The target was a DUF2171 domain-containing protein from Methylovorus.

Target sequence: MSVSHAILPGMPVLSAQNTKVGTVDGLEGTNLIKLTKDEQGQHHYIPKDWVASTDNAEVKLSCDEKRAVSEWLTQPN

Starting nanobody, numbered sequentially along the chain: QVQLQESGGGSVQAGGSLTLSCAASGYTLKTYSMGWFRQAPGKENEGVAAIYSDGGSTTYADSVKGRFTISRDNAKDTVYLRMNSLKPEDTAIYYCASSRYLGRGGRYEMYWGQGTQVTVSS

Every structure and binding effect described here was a computational prediction rather than a measurement.

The first round introduced Y52→D in the binder's CDR2, and predicted affinity fell. The tyrosine had lain against target I7 and L27 and hydrogen-bonded to the I7 backbone. With aspartate, the complex could not be modelled reliably. A short, charged side chain was probably a poor match for those hydrocarbon neighbours. The starting design remained the incumbent.

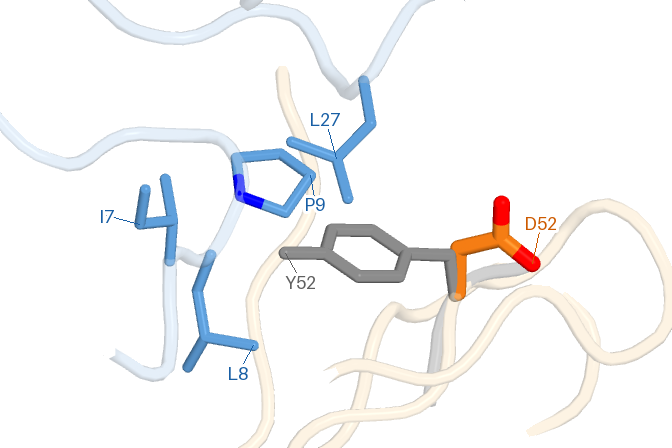
Y52→D is laid onto the earlier pose near target I7, L8, P9 and L27, with the old side chain gray, the new one orange and target residues blue. The close-ups each come from a single predicted structure, whose polar contacts are dashed; the text counts only contacts that most of the models share.

For Y108→I in CDR3, the computed verdict was essentially unchanged binding. Y108 had covered target P9, G10, D25 and T36 and hydrogen-bonded to D25. Isoleucine gave up that bond and the T36 contact but kept the rest, suggesting that nonpolar coverage mattered more than the hydroxyl. The incumbent kept its tyrosine.

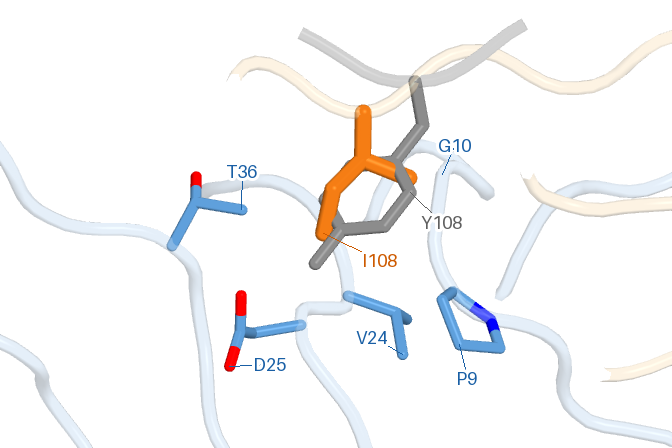
Y108→I is shown with target P9, G10, D25 and T36.

M34→I/Y108→M left predicted affinity below the incumbent's. M34, in CDR1, had only grazed target L8, whereas Y108 had made broad contact. The variant had no dependable docking geometry, so neither mutation could be singled out, and both were dropped.

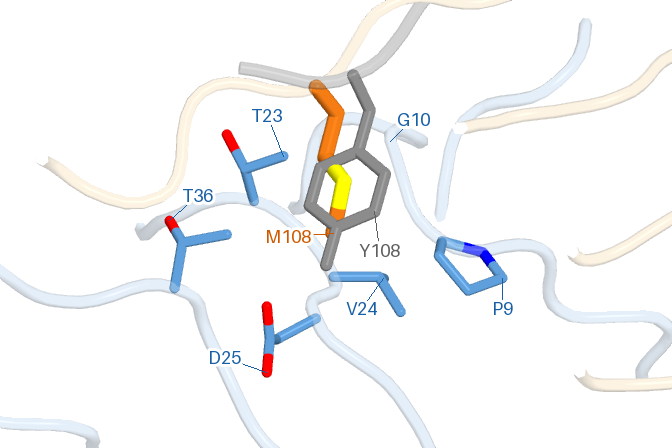
Y108→M is shown with target P9, G10, D25 and T36.

There was reason to expect weaker binding from M34→K/A50→W. Both original residues sat at the margin of target L8, with A50 of CDR2 also brushing A6 and I7. The model could not place this variant with confidence. A buried charge or an oversized ring might each have been responsible, and neither was kept.

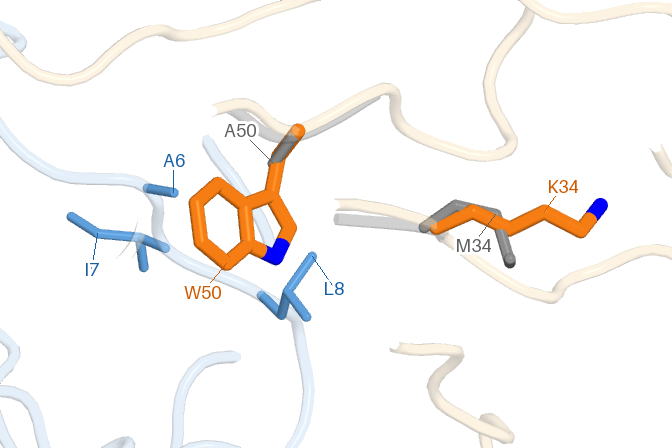
M34→K/A50→W is overlaid on the earlier pose beside target A6, I7 and L8.

G35→E in CDR1 likely made the nanobody a looser binder. The glycine had just reached target L8, and with glutamate no trustworthy complex emerged. I suspected there was little room for a side chain so close to that leucine. Glycine stayed.

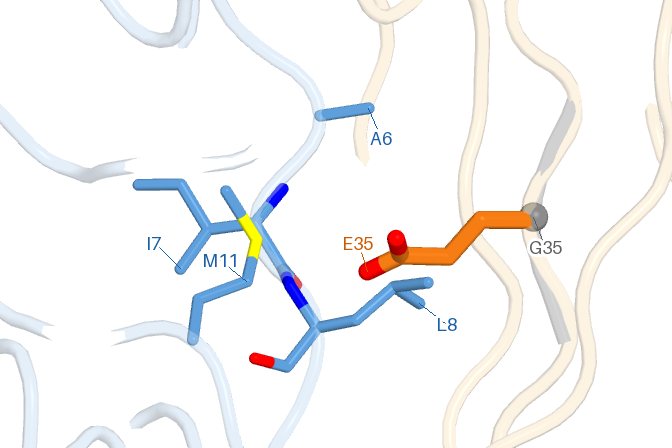
G35→E is overlaid on the earlier pose near target A6, I7, L8 and M11.

The CDR3 variant Y101→K/R107→E brought a predicted gain in affinity. Neither original residue had engaged the target consistently. E107 did not either, but K101 formed a salt bridge with target D25. Elsewhere, binder D62 settled against target V3 and hydrogen-bonded to S4, while binder T59 lost its bond to the target's H5 backbone. The new charge pair was the natural explanation, although the lysine was not tested alone. This variant became the incumbent.

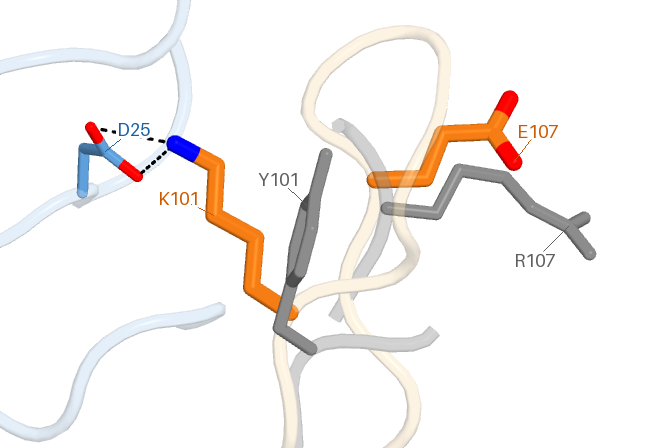
Y101→K/R107→E is shown with target D25.

The verdict on Y52→K was reduced binding in the model. In the incumbent, Y52 spanned target I7, P9, G26 and L27 and bonded to the I7 backbone. Lysine retained only a glancing touch on L27, and binder D62 lost contacts with target V3 and S4. A flexible, charged chain apparently covered this largely nonpolar patch poorly, so it was discarded.

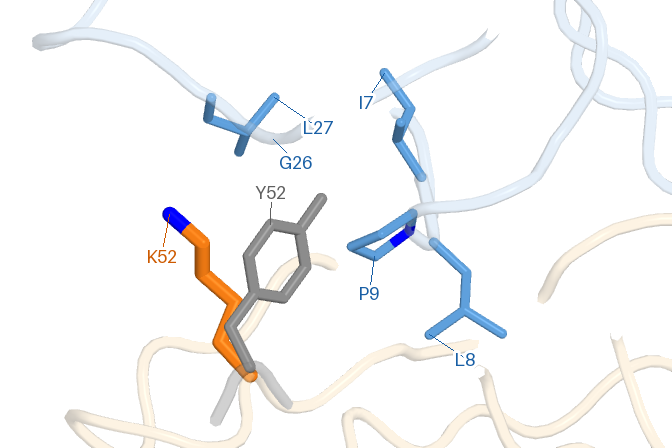
Y52→K is shown with target I7, P9, G26 and L27.

With A97→Y/M110→I, both in CDR3, computed affinity was diminished relative to the incumbent. Where alanine had skimmed target L8, tyrosine pressed against it and hydrogen-bonded to the P9 backbone. I110 touched target G10 as methionine had. Framework E44 lost its packing against target N56, but the contacts offered no clear explanation, and the pair was set aside.

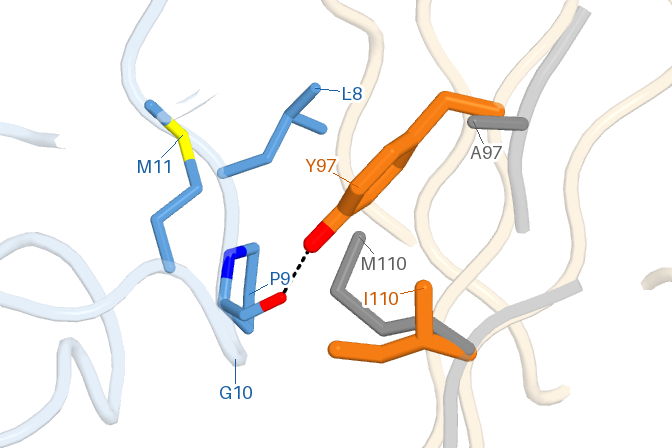
A97→Y/M110→I is shown with target L8, P9, G10 and M11.

S33→T/T59→S could be expected to weaken binding. In CDR1, threonine rested against target P9 just as serine had. In CDR2, T59 had been hydrogen-bonded to the target backbone at I7, whereas S59 bonded at H5. That shift may have mattered, but the two effects could not be separated. The incumbent stood.

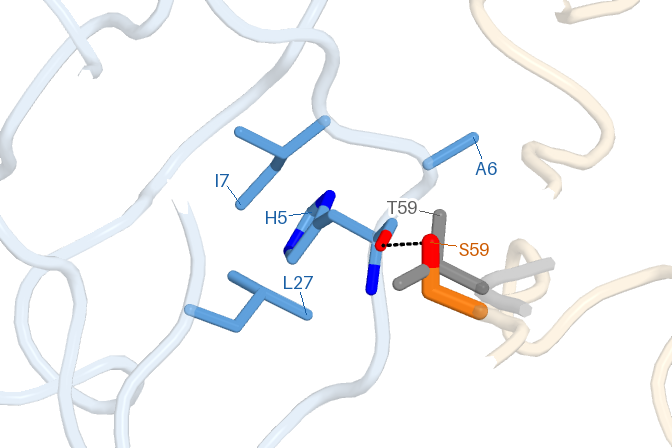
T59→S is shown with target H5, A6, I7 and L27.

M34→F likely made a tighter binder than the incumbent. Phenylalanine had no more than the marginal contact with target L8 that methionine had, but binder A50 now packed against that leucine. Position 34 usually points into a nanobody's core, so the ring may have acted indirectly, adjusting the surface that received L8. F34 was carried forward.

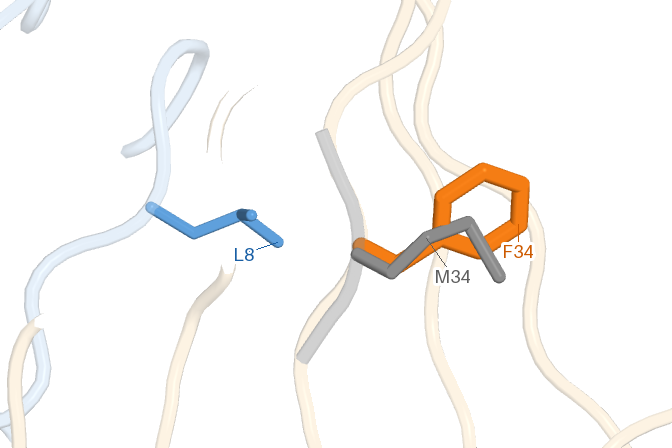
M34→F is shown with target L8.

The variant Y108→R showed a loss of predicted affinity. Arginine kept the packing against target P9, G10 and D25, formed a salt bridge with D25 and bonded to its backbone, but lost T36. Isoleucine had lost T36 without penalty, so that was an unlikely cause. Perhaps the charge was costly to bury, especially with binder K101 already serving D25. Tyrosine was retained.

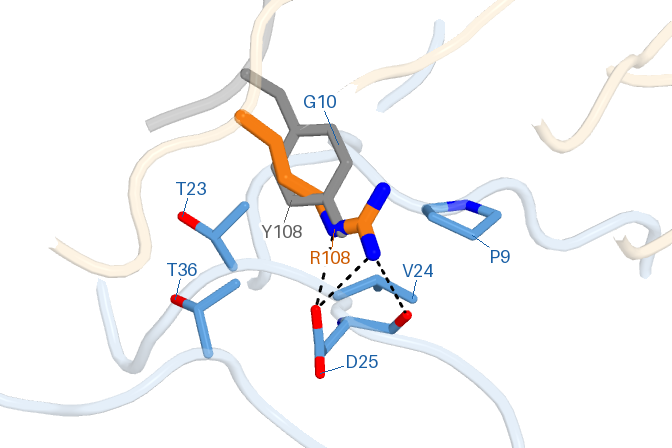
Y108→R is shown with target P9, G10, D25 and T36.

For G35→S, the predicted verdict was greatly reduced binding. Serine made firmer contact with target L8 than glycine had, but binder F37 and A50 both lost their hold on that leucine, and binder Y52 left target G26. Together with the glutamate result, this suggested that glycine provided the space into which L8 fitted. The mutation was rejected.

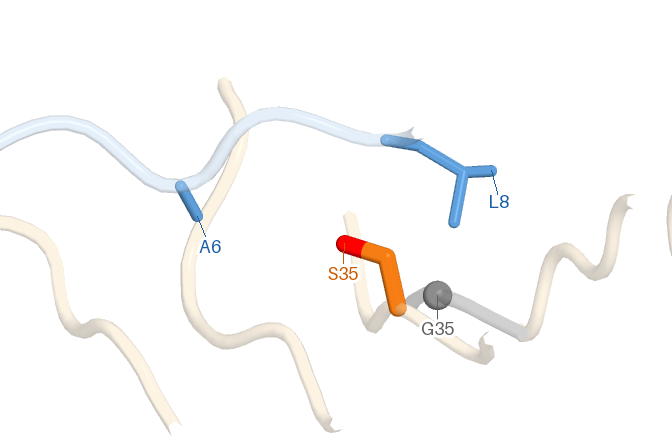
G35→S is shown with target A6 and L8.

Y52→R/G106→Y lowered modelled affinity relative to the incumbent. Arginine kept target P9 and G26 but gave up I7 and L27, including the hydrogen bond. In CDR3, G106 had only skirted target T23 and T36, whereas Y106 leaned on K37 and made a backbone hydrogen bond to T36. The result agreed with the other charges tried at 52, though Y106 could have contributed. Neither was adopted.

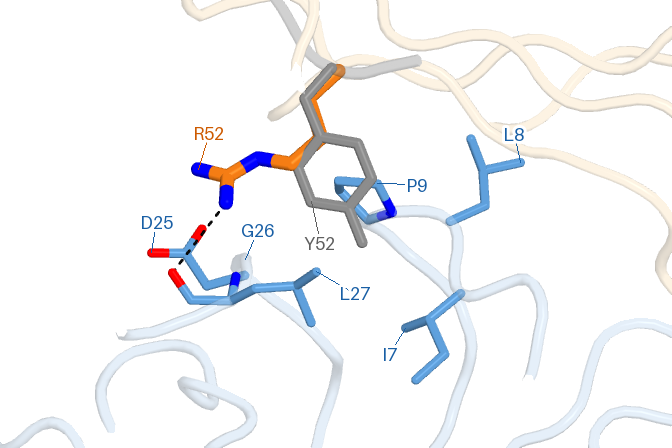
Y52→R is shown with target I7, P9, G26 and L27.

There was reason to expect stronger binding from S57→T in CDR2. Serine had made no persistent contact, while threonine just reached target L27. Its extra methyl group may have extended the nonpolar surface or steadied the loop, but so light a touch did not fully explain the gain. T57 joined the incumbent.

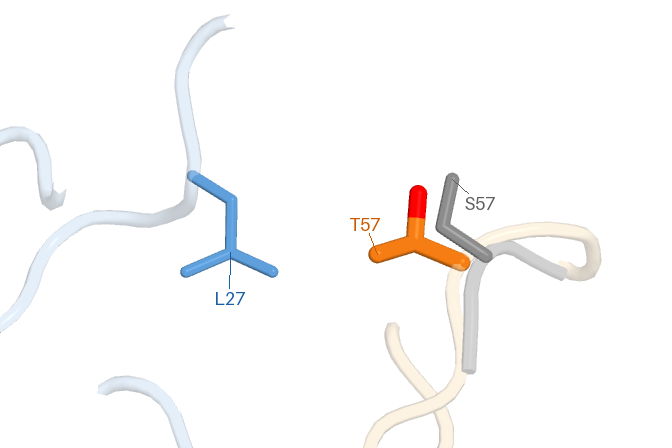
S57→T is shown with target L27.

L102→G/M110→F likely left the nanobody neither tighter nor looser. CDR3 position 102 stayed clear of the target with either residue. F110 spread from methionine's contact at target G10 onto L8 and M11, without evident benefit, and the incumbent was unchanged.

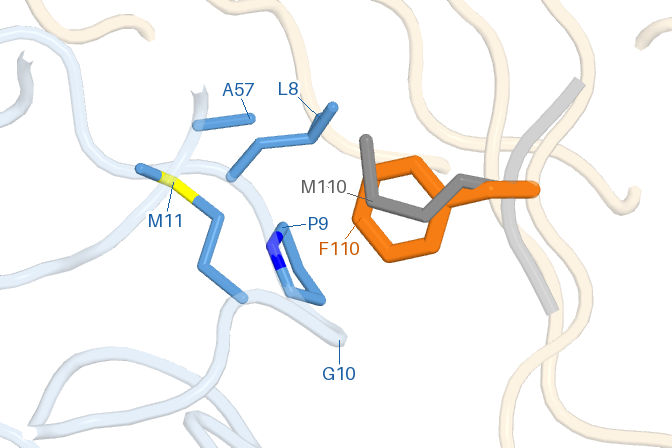
M110→F is shown with target L8, G10 and M11.

The variant S33→L/K101→Y gave a large loss in predicted affinity. S33 had sat against target P9, K101 had paired with target D25, and without them the binding mode became uncertain. Since the starting design had docked with Y101, crowding of P9 by leucine was a plausible addition to the missing salt bridge, though it was not isolated. Both mutations were dropped.

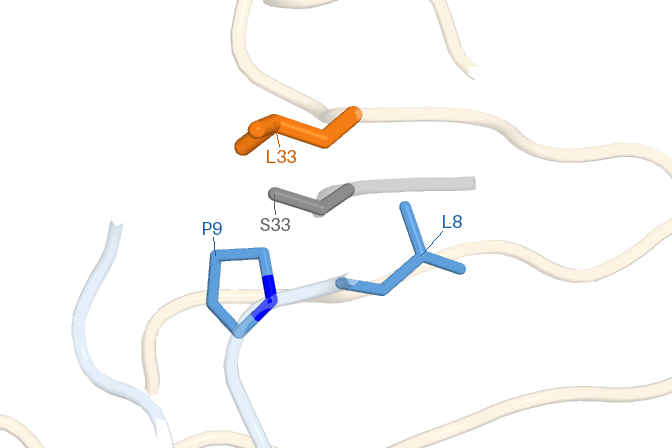
S33→L is shown with target L8 and P9.

The computed verdict on M110→F alone was binding much as before. The ring again added target L8 and M11 to the G10 contact, while binder Y108 lost its packing against target D25. One change may have offset the other. This also argued against the earlier L102→G having masked a benefit. Methionine stayed.

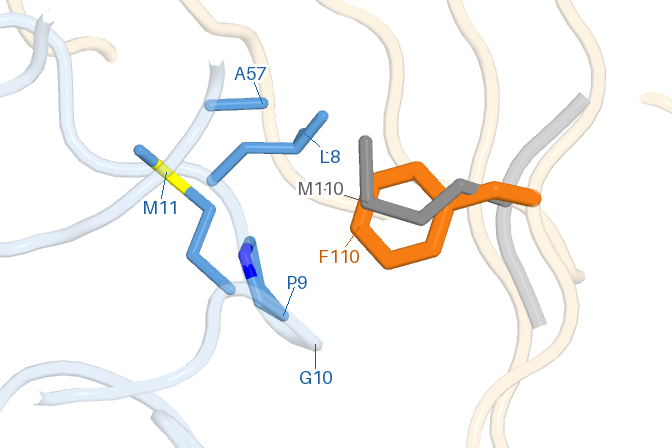
M110→F is shown with target L8, P9, G10 and M11.

With Y52→L, predicted affinity held at about the incumbent's level. Leucine lost the packing and hydrogen bond at target I7 but still covered P9, G26 and L27. Set against aspartate, lysine and arginine, this suggested that the site needed uncharged bulk more than a hydroxyl or a ring. The incumbent kept Y52.

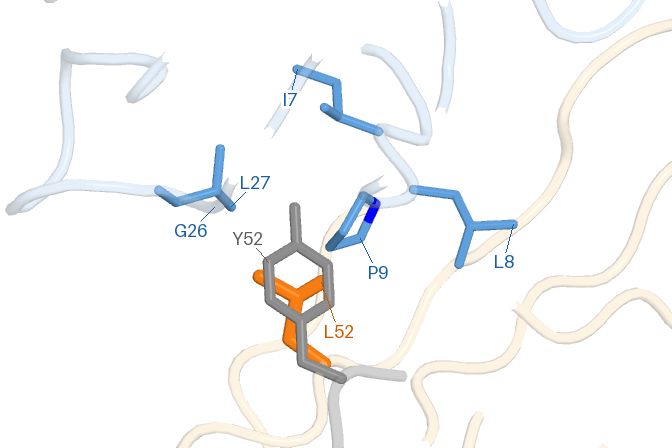
Y52→L is shown with target I7, P9, G26 and L27.

The best design carried M34→F/S57→T/Y101→K/R107→E. It was predicted to bind far better than the starting nanobody, with a confidently modelled interface.

Final sequence: QVQLQESGGGSVQAGGSLTLSCAASGYTLKTYSFGWFRQAPGKENEGVAAIYSDGGTTTYADSVKGRFTISRDNAKDTVYLRMNSLKPEDTAIYYCASSRKLGRGGEYEMYWGQGTQVTVSS

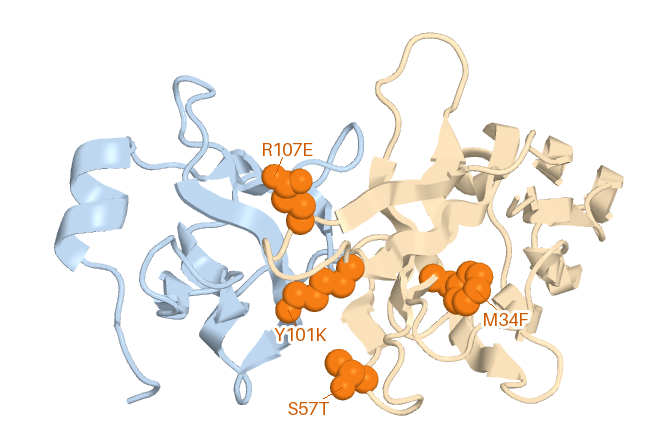
The final complex is shown with the target pale blue, the binder pale orange and the side chains that differ from the start as orange spheres.

Overall, the predictions favored a binder that made room for the target's L8–P9 loop. Target L8 lay against binder F37 and A50, with glycine strongly preferred at binder position 35 and phenylalanine helpful at 34, probably indirectly. Binder S33 and S99 met target P9. On either side, the models favored large, uncharged residues: tyrosine or leucine at 52 for target P9, G26 and L27, and tyrosine or isoleucine at 108 for target P9, G10 and D25. Threonine was preferred to serine at binder 57, and either methionine or phenylalanine served at 110.

Polar contacts lined the edges. Binder K101, introduced together with E107, paired with target D25. Binder T59, Y60 and D62 hydrogen-bonded along the target's N-terminal stretch, while framework E44, N45 and W112 met its D55–A57 loop. The predictions argued against charge at binder 52 or 108 and against a side chain at 35, and they did not reward extra contacts that came at the expense of the existing fit around target L8.